The target is the SIS domain of glutamine--fructose-6-phosphate aminotransferase [isomerizing] from Methanococcus maripaludis.

Target sequence: LGKEIEKCDKIYITAMGTSLHAAMVAEYWFSGLNKLVIPIDSSEFLTKGIVDEKTLVIAITQSGETYDTMKAVKYAKEKGAKTATIVNVLGSTATREADITIMMGSGLEIAVCATKTFMSQLVILYRLFIEYGKIIGK

Starting minibinder sequence: WEEFLKEQSLKAIERALEHGDPEVAADSLLFYIEVFYPDTDDEELYRLVNELVDAIENGSSDSKIKRLIRKIVERLRQ

The two are predicted to dock like this:
């Protein structure tokens, strides 16, 4: 996924609720490496999102079935953007629609509280930040 | 490499504070401490973190929360 981050002009991280807060944290991480990251509420993505083939859209949805978030993924894919999803459920709509699927936990755990899920989202986003930093040579 | 990651992460916390997002800054700071100082024996750091958490839970002013975050960041840079 780090190579896709390097190729794109901008990254949308779309989510709802507390997951959007994780996207906001990631925005500040990537700005330090001069990579444009735009956190966007999934309910607003279809009206405010500017999507083309140079855009990467990362959707965060625990269930993989969050309606507005899934609409954002489908819209992005129709516009030719590369799509990735961060989910906690295999076989969901999100895993079928997105080009790349990232599981939140070890793949065997089901998230039981919002706080634990939020930290897992931050860990994943931080690992992407590290991977991108390595690709650009520090 | 670790030094680069620490600096970029601290700068992200500071930028969140400057943009008026104290809750985002706090979340980033708590994550930073968990990643880089998970088993620290720095009692003053623990005290400051607990004070920050209490301030957030009690609904303290944004200015108090920002001050606590800045204080913690300053200590982490030492």
């Amino acid at each position: 996924l780090g190579k896709e981050i390097e190729k794109c002009d901008k990254i949308y991280i779309t989510a709802m609720g507390t997951s959007l807060h994780a996207a906001m944290v990631a925005e500040y991480w990537f700005s330090g490496l001069n990579k444009l990251v735009i956190p966007i509420d999934s309910s607003e993505f279809l009206t405010k999102g500017i999507v083309d083939e140079k855009t990467l859209v990362i959707a965060i949805t625990q269930s993989g079935e969050t309606y507005d978030t899934m609409k954002a993924v489908k819209y992005a894919k129709e516009k030719g953007a590369k799509t990735a999803t961060i989910v906690n459920v295999l076989g969901s709509t999100a895993t079928r629609e997105a080009d790349i699927t990232i599981m939140m936990g070890s793949g065997l755990e089901i998230a039981v509280c919002a706080t634990k899920t939020f930290m897992s989202q931050l860990v994943i986003l931080y690992r992407l930040f590290i991977e991108y930093g390595k690709i650009i040579g520090k | 490499w670790e030094e680069f990651l620490k600096e970029q992460s601290l700068k992200a916390i500071e930028r969140a504070l400057e943009h008026g997002d104290p809750e985002v800054a706090a979340d980033s700071l708590l994550f930073y401490i968990e990643v880089f100082y998970p088993d620290t024996d720095d009692e003053e750091l623990y005290r400051l973190v607990n004070e920050l958490v209490d301030a957030i839970e009690n609904g303290s002013s944004d200015s108090k929360i920002k001050r606590l975050i800045r204080k913690i960041v300053e200590r982490l840079r030492q």

Every structure and binding effect here is computed, and none is measured.

## Mutant 1

The binder takes Leu5→Met/Ala16→Leu in helix 1 and Glu23→Leu/Asp27→Tyr in helix 2. The starting design cannot be placed reliably on the target, so the old residues have no assignable partners. Predicted effect on the binder's hold: looser. The mutant also lacks a dependable placement, leaving no contacts to explain why. The start remains the working design.

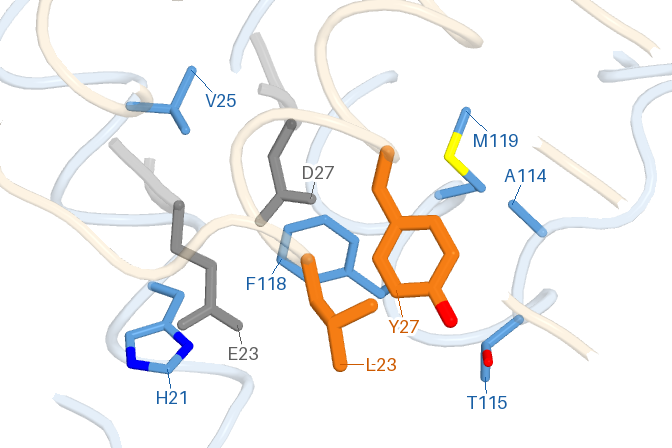
Binder Asp27→Tyr/Glu23→Leu near target His21, Val25 and Phe118, with old side chains gray, new ones orange and target residues blue. Throughout, dashed lines are the polar contacts of just the one model drawn; the discussion ignores those that don't recur across predictions.

## Mutant 2

Phe4→Tyr/Glu23→Arg adds a hydroxyl in binder helix 1 and reverses a charge in helix 2, at positions with no established contacts. Should the pair be adopted, the target is expected to be held more weakly. The binding mode stays uncertain and offers no explanation.

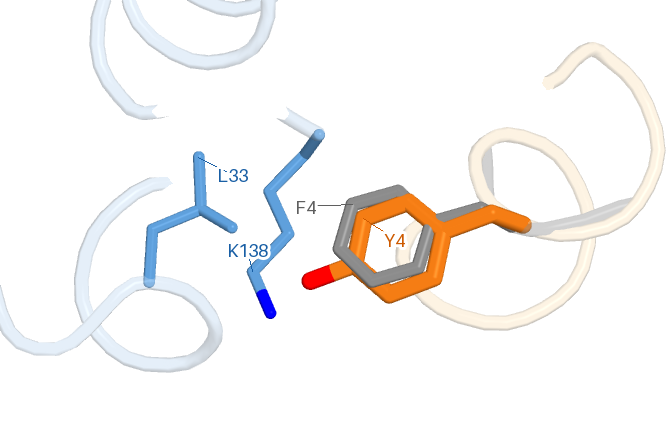
Binder Phe4→Tyr with target Leu33 and Lys138.

## Mutant 3

Phe4→Pro/Phe36→Leu removes aromatic rings, neither with a known partner, from binder helices 1 and 2. This one is a drop, predicted to bind worse. Proline may disturb the first helix, but without a trustworthy complex that is a guess.

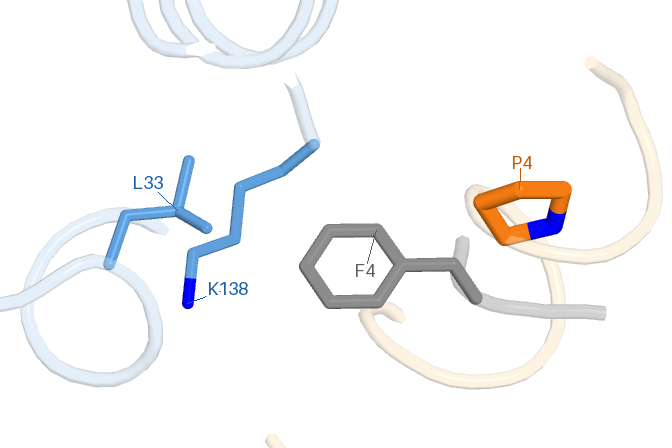
Binder Phe4→Pro with target Leu33 and Lys138.

## Mutant 4

Val24→Ile/Ser28→Leu/Phe31→Ala/Tyr32→Gln reworks binder helix 2, whose contacts are so far undefined. The computed hold is tighter, and this becomes the working design.

A credible complex now appears. Binder Ile24 and Leu28 both lie against target Val25 and Tyr28, with Leu28 also reaching target Trp29. Binder Ala31 meets that same tryptophan, and Gln32 rests on target Tyr126. Greasier side chains at 24 and 28 plausibly cover the hydrophobic patch, while smaller ones at 31 and 32 make room for the target's rings. No single swap can be credited.

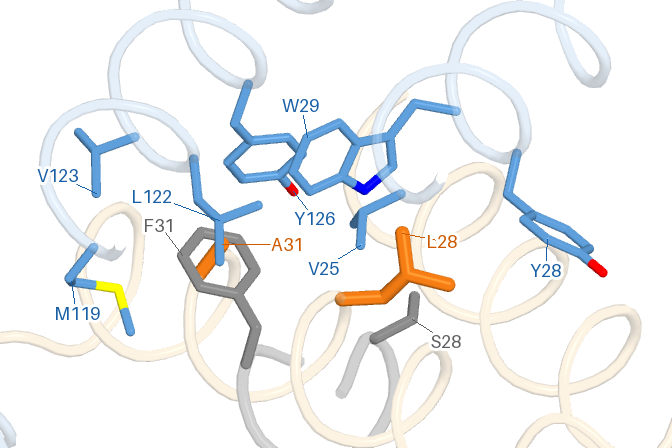
Binder Phe31→Ala/Ser28→Leu among target Val25, Tyr28, Trp29 and Tyr126.

## Mutant 5

Leu5→Phe/Ser9→Glu/Phe36→Ala/Glu57→Lys spans three binder helices. Leu5 touches target Phe129 and Ile130, Ser9 hydrogen-bonds to target Tyr126, Phe36 covers target Tyr126 and Ile130, and Glu57 lies by target Cys113. With these swaps, the target should be held much more weakly. The complex is no longer well defined. Larger residues at 5 and 9 may crowd the target helix bearing Tyr126, though the four effects cannot be separated.

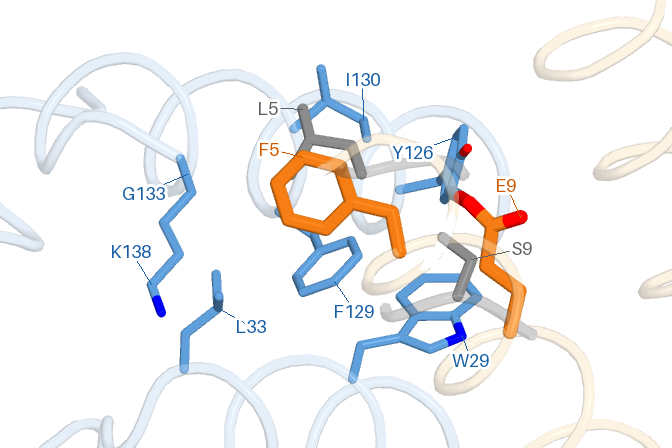
Binder Leu5→Phe/Ser9→Glu near target Tyr126, Phe129 and Ile130.

## Mutant 6

The swaps are Asp21→Pro/Leu28→Asn/Leu30→Asn/Gln32→Met. In a binder loop, Asp21 hydrogen-bonds to target Tyr28. In helix 2, Leu28 covers target Val25, Tyr28 and Trp29, Leu30 meets target Met119, and Gln32 meets target Tyr126. The variant is discarded, with far worse predicted binding. It finds no dependable placement. One likely cost is putting asparagine, polar and a poor helix former, where leucines faced nonpolar surface.

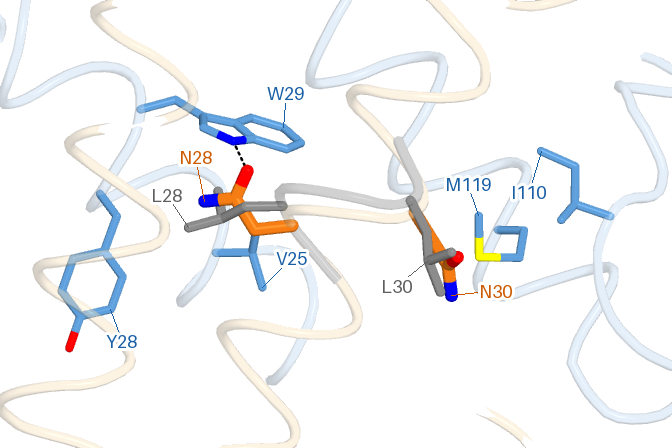
Binder Leu28→Asn/Leu30→Asn with target Val25, Tyr28, Trp29 and Met119.

## Mutant 7

Trp1→Gln/Gln8→Val changes the binder's tip and helix 1. Trp1 only grazes target Lys138, and Gln8 makes marginal contact with target Gly32, Leu33 and Phe129. Predicted effect on the hold: much tighter. This is the new working design.

Binder Val8 sits firmly against the residues that glutamine only skimmed. Binder Gln1 lies along target Lys134 and Lys138 and hydrogen-bonds to the Lys134 backbone, while binder His19 loses its hydrogen bond to target Tyr28. A compact hydrophobe at 8 and a polar residue beside the lysines both seem better matched to their surroundings, and either could drive the gain.

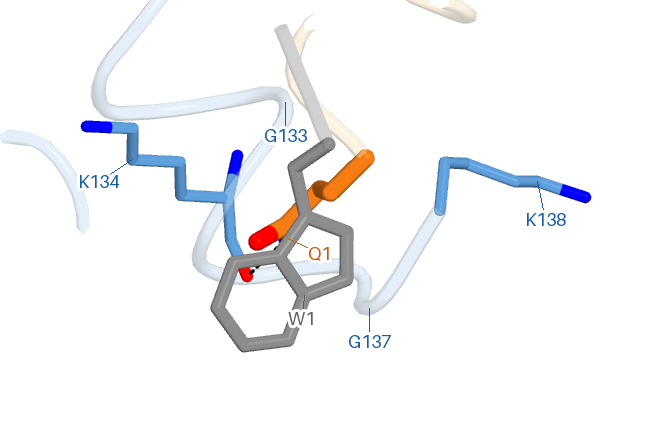
Binder Trp1→Gln with target Lys134 and Lys138.

## Mutant 8

Val8→Tyr/Gln32→Phe installs aromatic rings where binder Val8 meets target Gly32, Leu33 and Phe129, and binder Gln32 meets target Tyr126. If adopted, the swaps are expected to weaken the hold greatly. No reliable complex forms. The rings may be too bulky for the space between the helices.

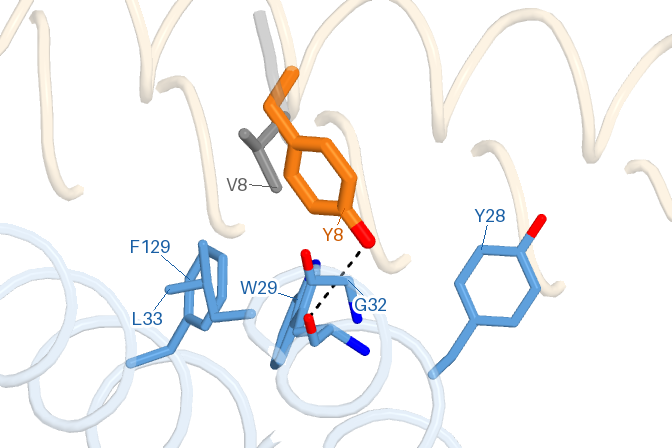
Binder Val8→Tyr near target Gly32, Leu33 and Phe129.

## Mutant 9

Leu5→Ile/Ala12→Gly alters binder helix 1, where Leu5 contacts target Phe129, Ile130 and Gly133, and Ala12 sits against target Tyr28 and Trp29. It is another drop, modelled to bind far worse.

Binder Ile5 keeps the same partners, but Gly12 only brushes target Tyr28 and loses Trp29. Binder Glu34 gains contact with target Ile110, including a hydrogen bond to its backbone, without rescuing the mutant. The missing methyl at 12 is the likelier culprit, since glycine both leaves a gap and destabilizes helices.

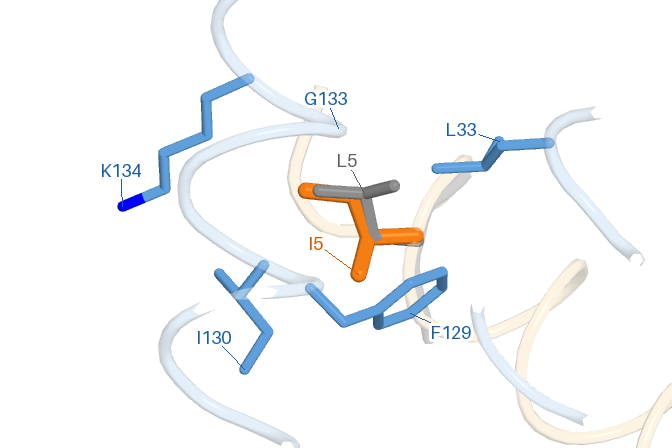
Binder Leu5→Ile with target Phe129, Ile130 and Gly133.

## Mutant 10

Ala16→Lys/Val53→Ile enlarges two binder residues: Ala16 of helix 1, against target Tyr28, and Val53 of helix 3, against target loop residue Val112. The computed hold is much looser. The placement becomes uncertain. A long, charged lysine may fit poorly where a methyl met the ring, although crowding at 53 is also possible.

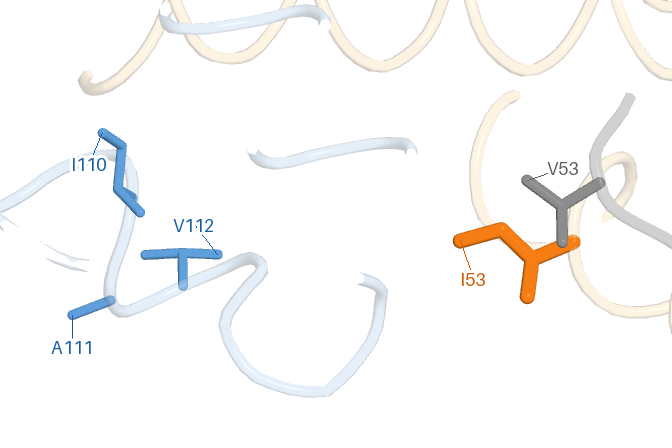
Binder Val53→Ile beside target Ile110, Ala111 and Val112.

## Mutant 11

In Phe4→Leu/Asp27→Val, binder Phe4 starts out against target Leu33 and Lys138. Binder Asp27 hydrogen-bonds to target His21 and touches target Val25, Phe118 and Leu122. Should both swaps be made, the prediction is a far weaker hold. The binding mode is no longer resolved. Valine cannot bond to the histidine, so Asp27 may be a useful polar anchor despite its greasy neighbours. Losing the ring at 4 could contribute too.

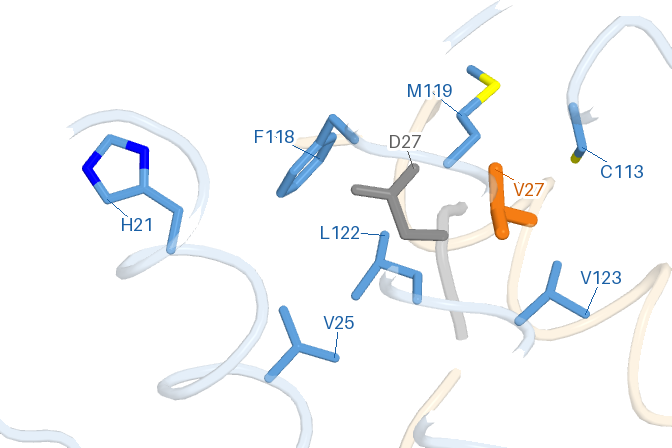
Binder Asp27→Val with target His21, Val25, Phe118 and Leu122.

## Mutant 12

Val8→Ala/Gln32→Ile shrinks the binder residue facing target Gly32, Leu33 and Phe129 and removes the amide beside target Tyr126. The variant is set aside, predicted to bind much worse, and has no convincing placement. Alanine may underfill a site that tyrosine overfills. However, both mutants also make binder position 32 hydrophobic, as does mutant 6, so losing glutamine is an equally plausible cause.

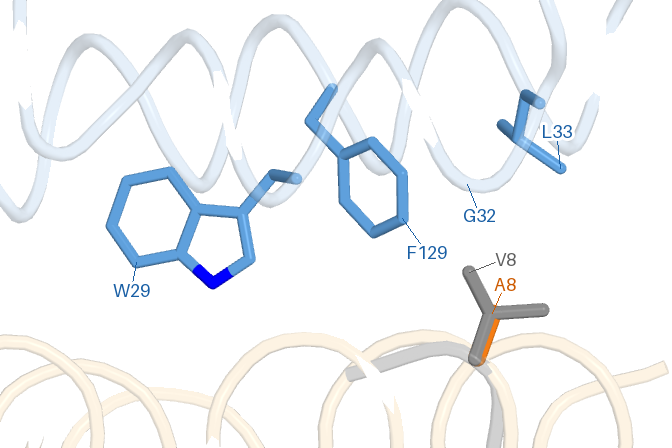
Binder Val8→Ala, laid onto the earlier design's pose, with target Gly32, Leu33 and Phe129.

## Mutant 13

Arg15→Thr/Glu34→Met removes two binder charges. Arg15, in helix 1, lies along target Tyr28 and hydrogen-bonds to its backbone and to target Ser31. Glu34, in helix 2, touches target Leu108 and Val123. Modelled effect on the hold: far looser.

Binder Thr15 still touches target Tyr28 but makes neither hydrogen bond, and Met34 meets target Ile110, Met119 and Val123. Binder His19 regains its bond to target Tyr28, while Ala12 slips off target Trp29. The added nonpolar contact apparently cannot make up for arginine's reach and bonding.

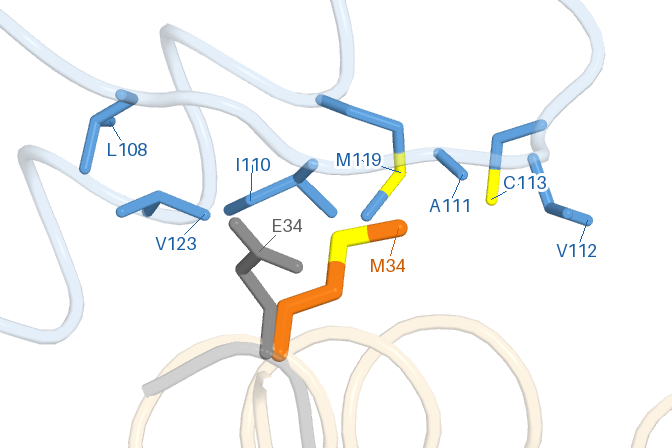
Binder Glu34→Met near target Leu108, Ile110, Met119 and Val123.

## Mutant 14

The swaps are Gln1→Arg/Leu28→Ile. Binder Gln1 touches target Lys134 and Lys138 and bonds to the Lys134 backbone; binder Leu28 spans target Val25, Tyr28 and Trp29. With this pair, the target is expected to be held much more weakly.

Binder Arg1 scarcely reaches the lysines, perhaps repelled by their charge, and Ile28 loses target Val25. Binder Ser9 moves its hydrogen bond from target Tyr126 to Trp29, and Ala12 loses that tryptophan. Isoleucine branches closer to the backbone than leucine, which may shift how the helices seat.

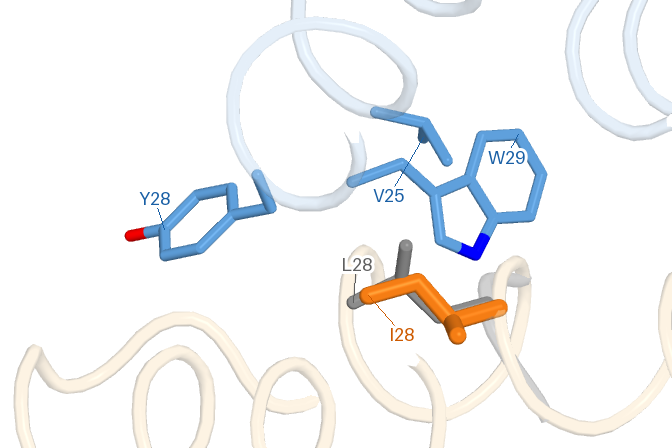
Binder Leu28→Ile with target Val25, Tyr28 and Trp29.

## Mutant 15

Arg15→Lys/Leu28→Asp changes the binder arginine bonded to target Ser31 and the Tyr28 backbone, and the leucine covering target Val25, Tyr28 and Trp29. This is a drop, with far worse computed binding. No dependable complex remains. Burying a carboxylate on that patch is probably costly, and lysine keeps arginine's charge but lacks its branched hydrogen-bonding group.

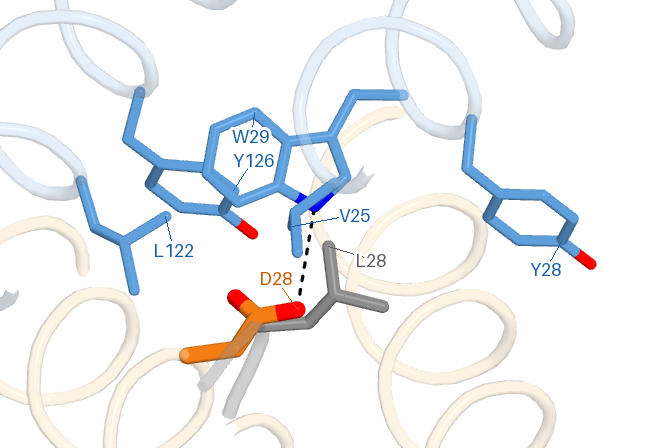
Binder Leu28→Asp among target Val25, Tyr28 and Trp29.

## Mutant 16

Asp21→Lys/Phe36→Asp replaces the binder loop aspartate that hydrogen-bonds to target Tyr28 and the helix 2 phenylalanine resting on target Tyr126 and Ile130. The predicted hold is tighter, and the mutant becomes the working design.

Binder Asp36 keeps contact with target Tyr126 and adds a hydrogen bond to it, while Lys21 only skims target Tyr28. Binder His19 now bonds to that Tyr28, Ser9 bonds to target Trp29, and Ala31 reaches target Leu122. In exchange, binder Gln1 loses its bond to the target backbone, Phe4 leaves target Leu33, and Leu5 leaves target Phe129. The new polar pairings seem to outweigh those losses. Aspartate offers a bond that the earlier leucine and alanine at 36 could not, though its effect is not isolated.

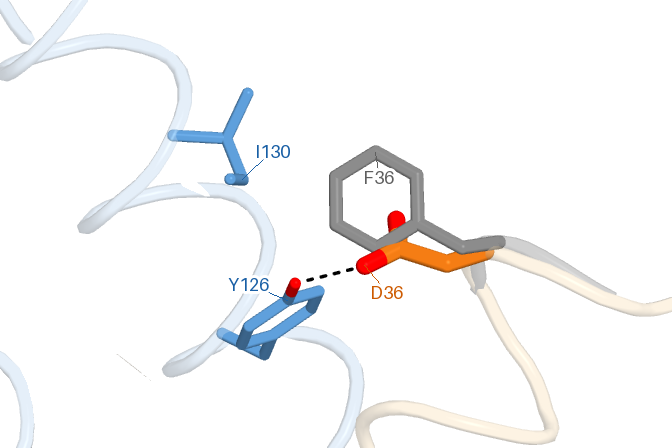
Binder Phe36→Asp with target Tyr126 and Ile130.

## Mutant 17

Leu30→Phe/Glu57→Asp concerns binder residues in helices 2 and 3 that now only brush target Met119 and Cys113, respectively. Should it be adopted, the target is expected to be held about equally tightly. Binder Phe30 makes fuller contact with target Met119, and Asp57 has no lasting partner. The effects may cancel or both be small, and the working design stands.

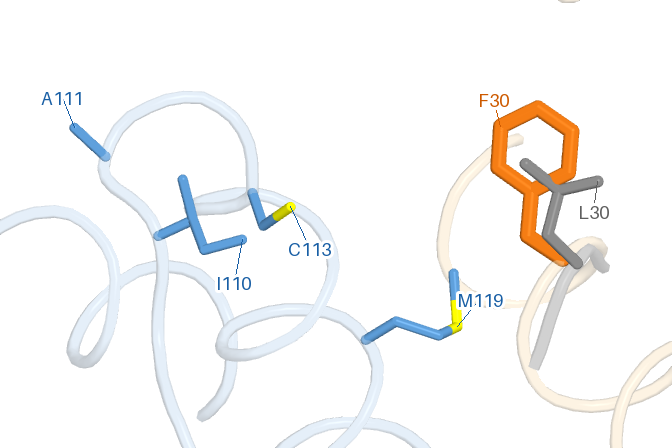
Binder Leu30→Phe near target Ile110, Cys113 and Met119.

## Mutant 18

Ile24→Val/Ile56→Phe restores the binder's original valine where Ile24 meets target Val25 and Tyr28, and enlarges Ile56 of helix 3, which has no persistent target contact. The variant is dropped, predicted to bind worse. Binder Val24 keeps the same partners and Phe56 gains none, so the contacts do not explain the loss. Thinner coverage at 24 or strain within the binder at 56 is possible.

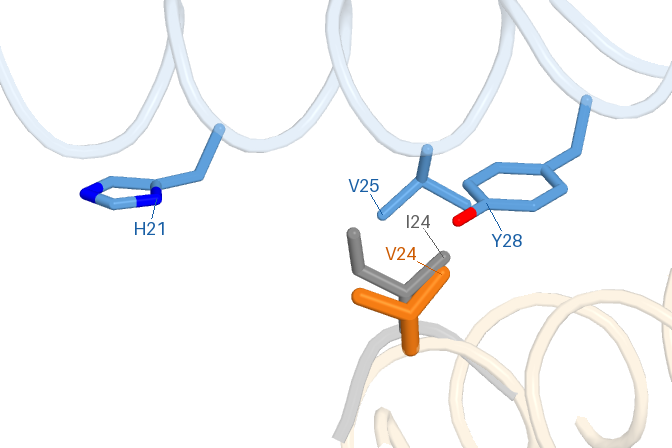
Binder Ile24→Val with target His21, Val25 and Tyr28.

## What the target wants

The best design is mutant 16, which also carries the swaps of mutants 4 and 7. It has a confidently modelled interface and is predicted to bind far better than the start.

Final sequence: QEEFLKEVSLKAIERALEHGKPEIAADLLLAQIEVDYPDTDDEELYRLVNELVDAIENGSSDSKIKRLIRKIVERLRQ

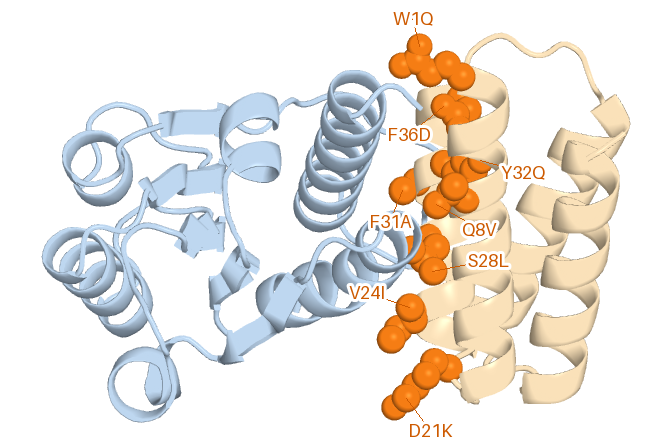
The whole final complex, target pale blue and binder pale orange, with side chains that differ from the start as orange spheres.

The predictions favor close-fitting aliphatic side chains on binder helices 1 and 2, though swaps always came in groups, so each preference is an inference. Binder Ile24 and Leu28 cover target Val25 and Tyr28, with small Ala12, Ala16 and Ala31 against the rings of target Tyr28 and Trp29. Binder Val8 fits target Gly32, Leu33 and Phe129, while Leu5 and Val35 extend the contact along the target helix bearing Tyr126 and Ile130.

Among polar residues, they favor binder Asp27 bonding to target His21, Arg15 to target Ser31 and the Tyr28 backbone, His19 to target Tyr28, and Ser9 to target Trp29. Target Tyr126 appears to suit polar neighbours, binder Gln32 and Asp36.

On the binder, the predictions argue against polar or β-branched residues at 28, glycine at 12, a much larger or smaller residue at 8, hydrophobic replacements at 27 or 32, shorter side chains at 15, and positive charge at 1 beside the target's lysines.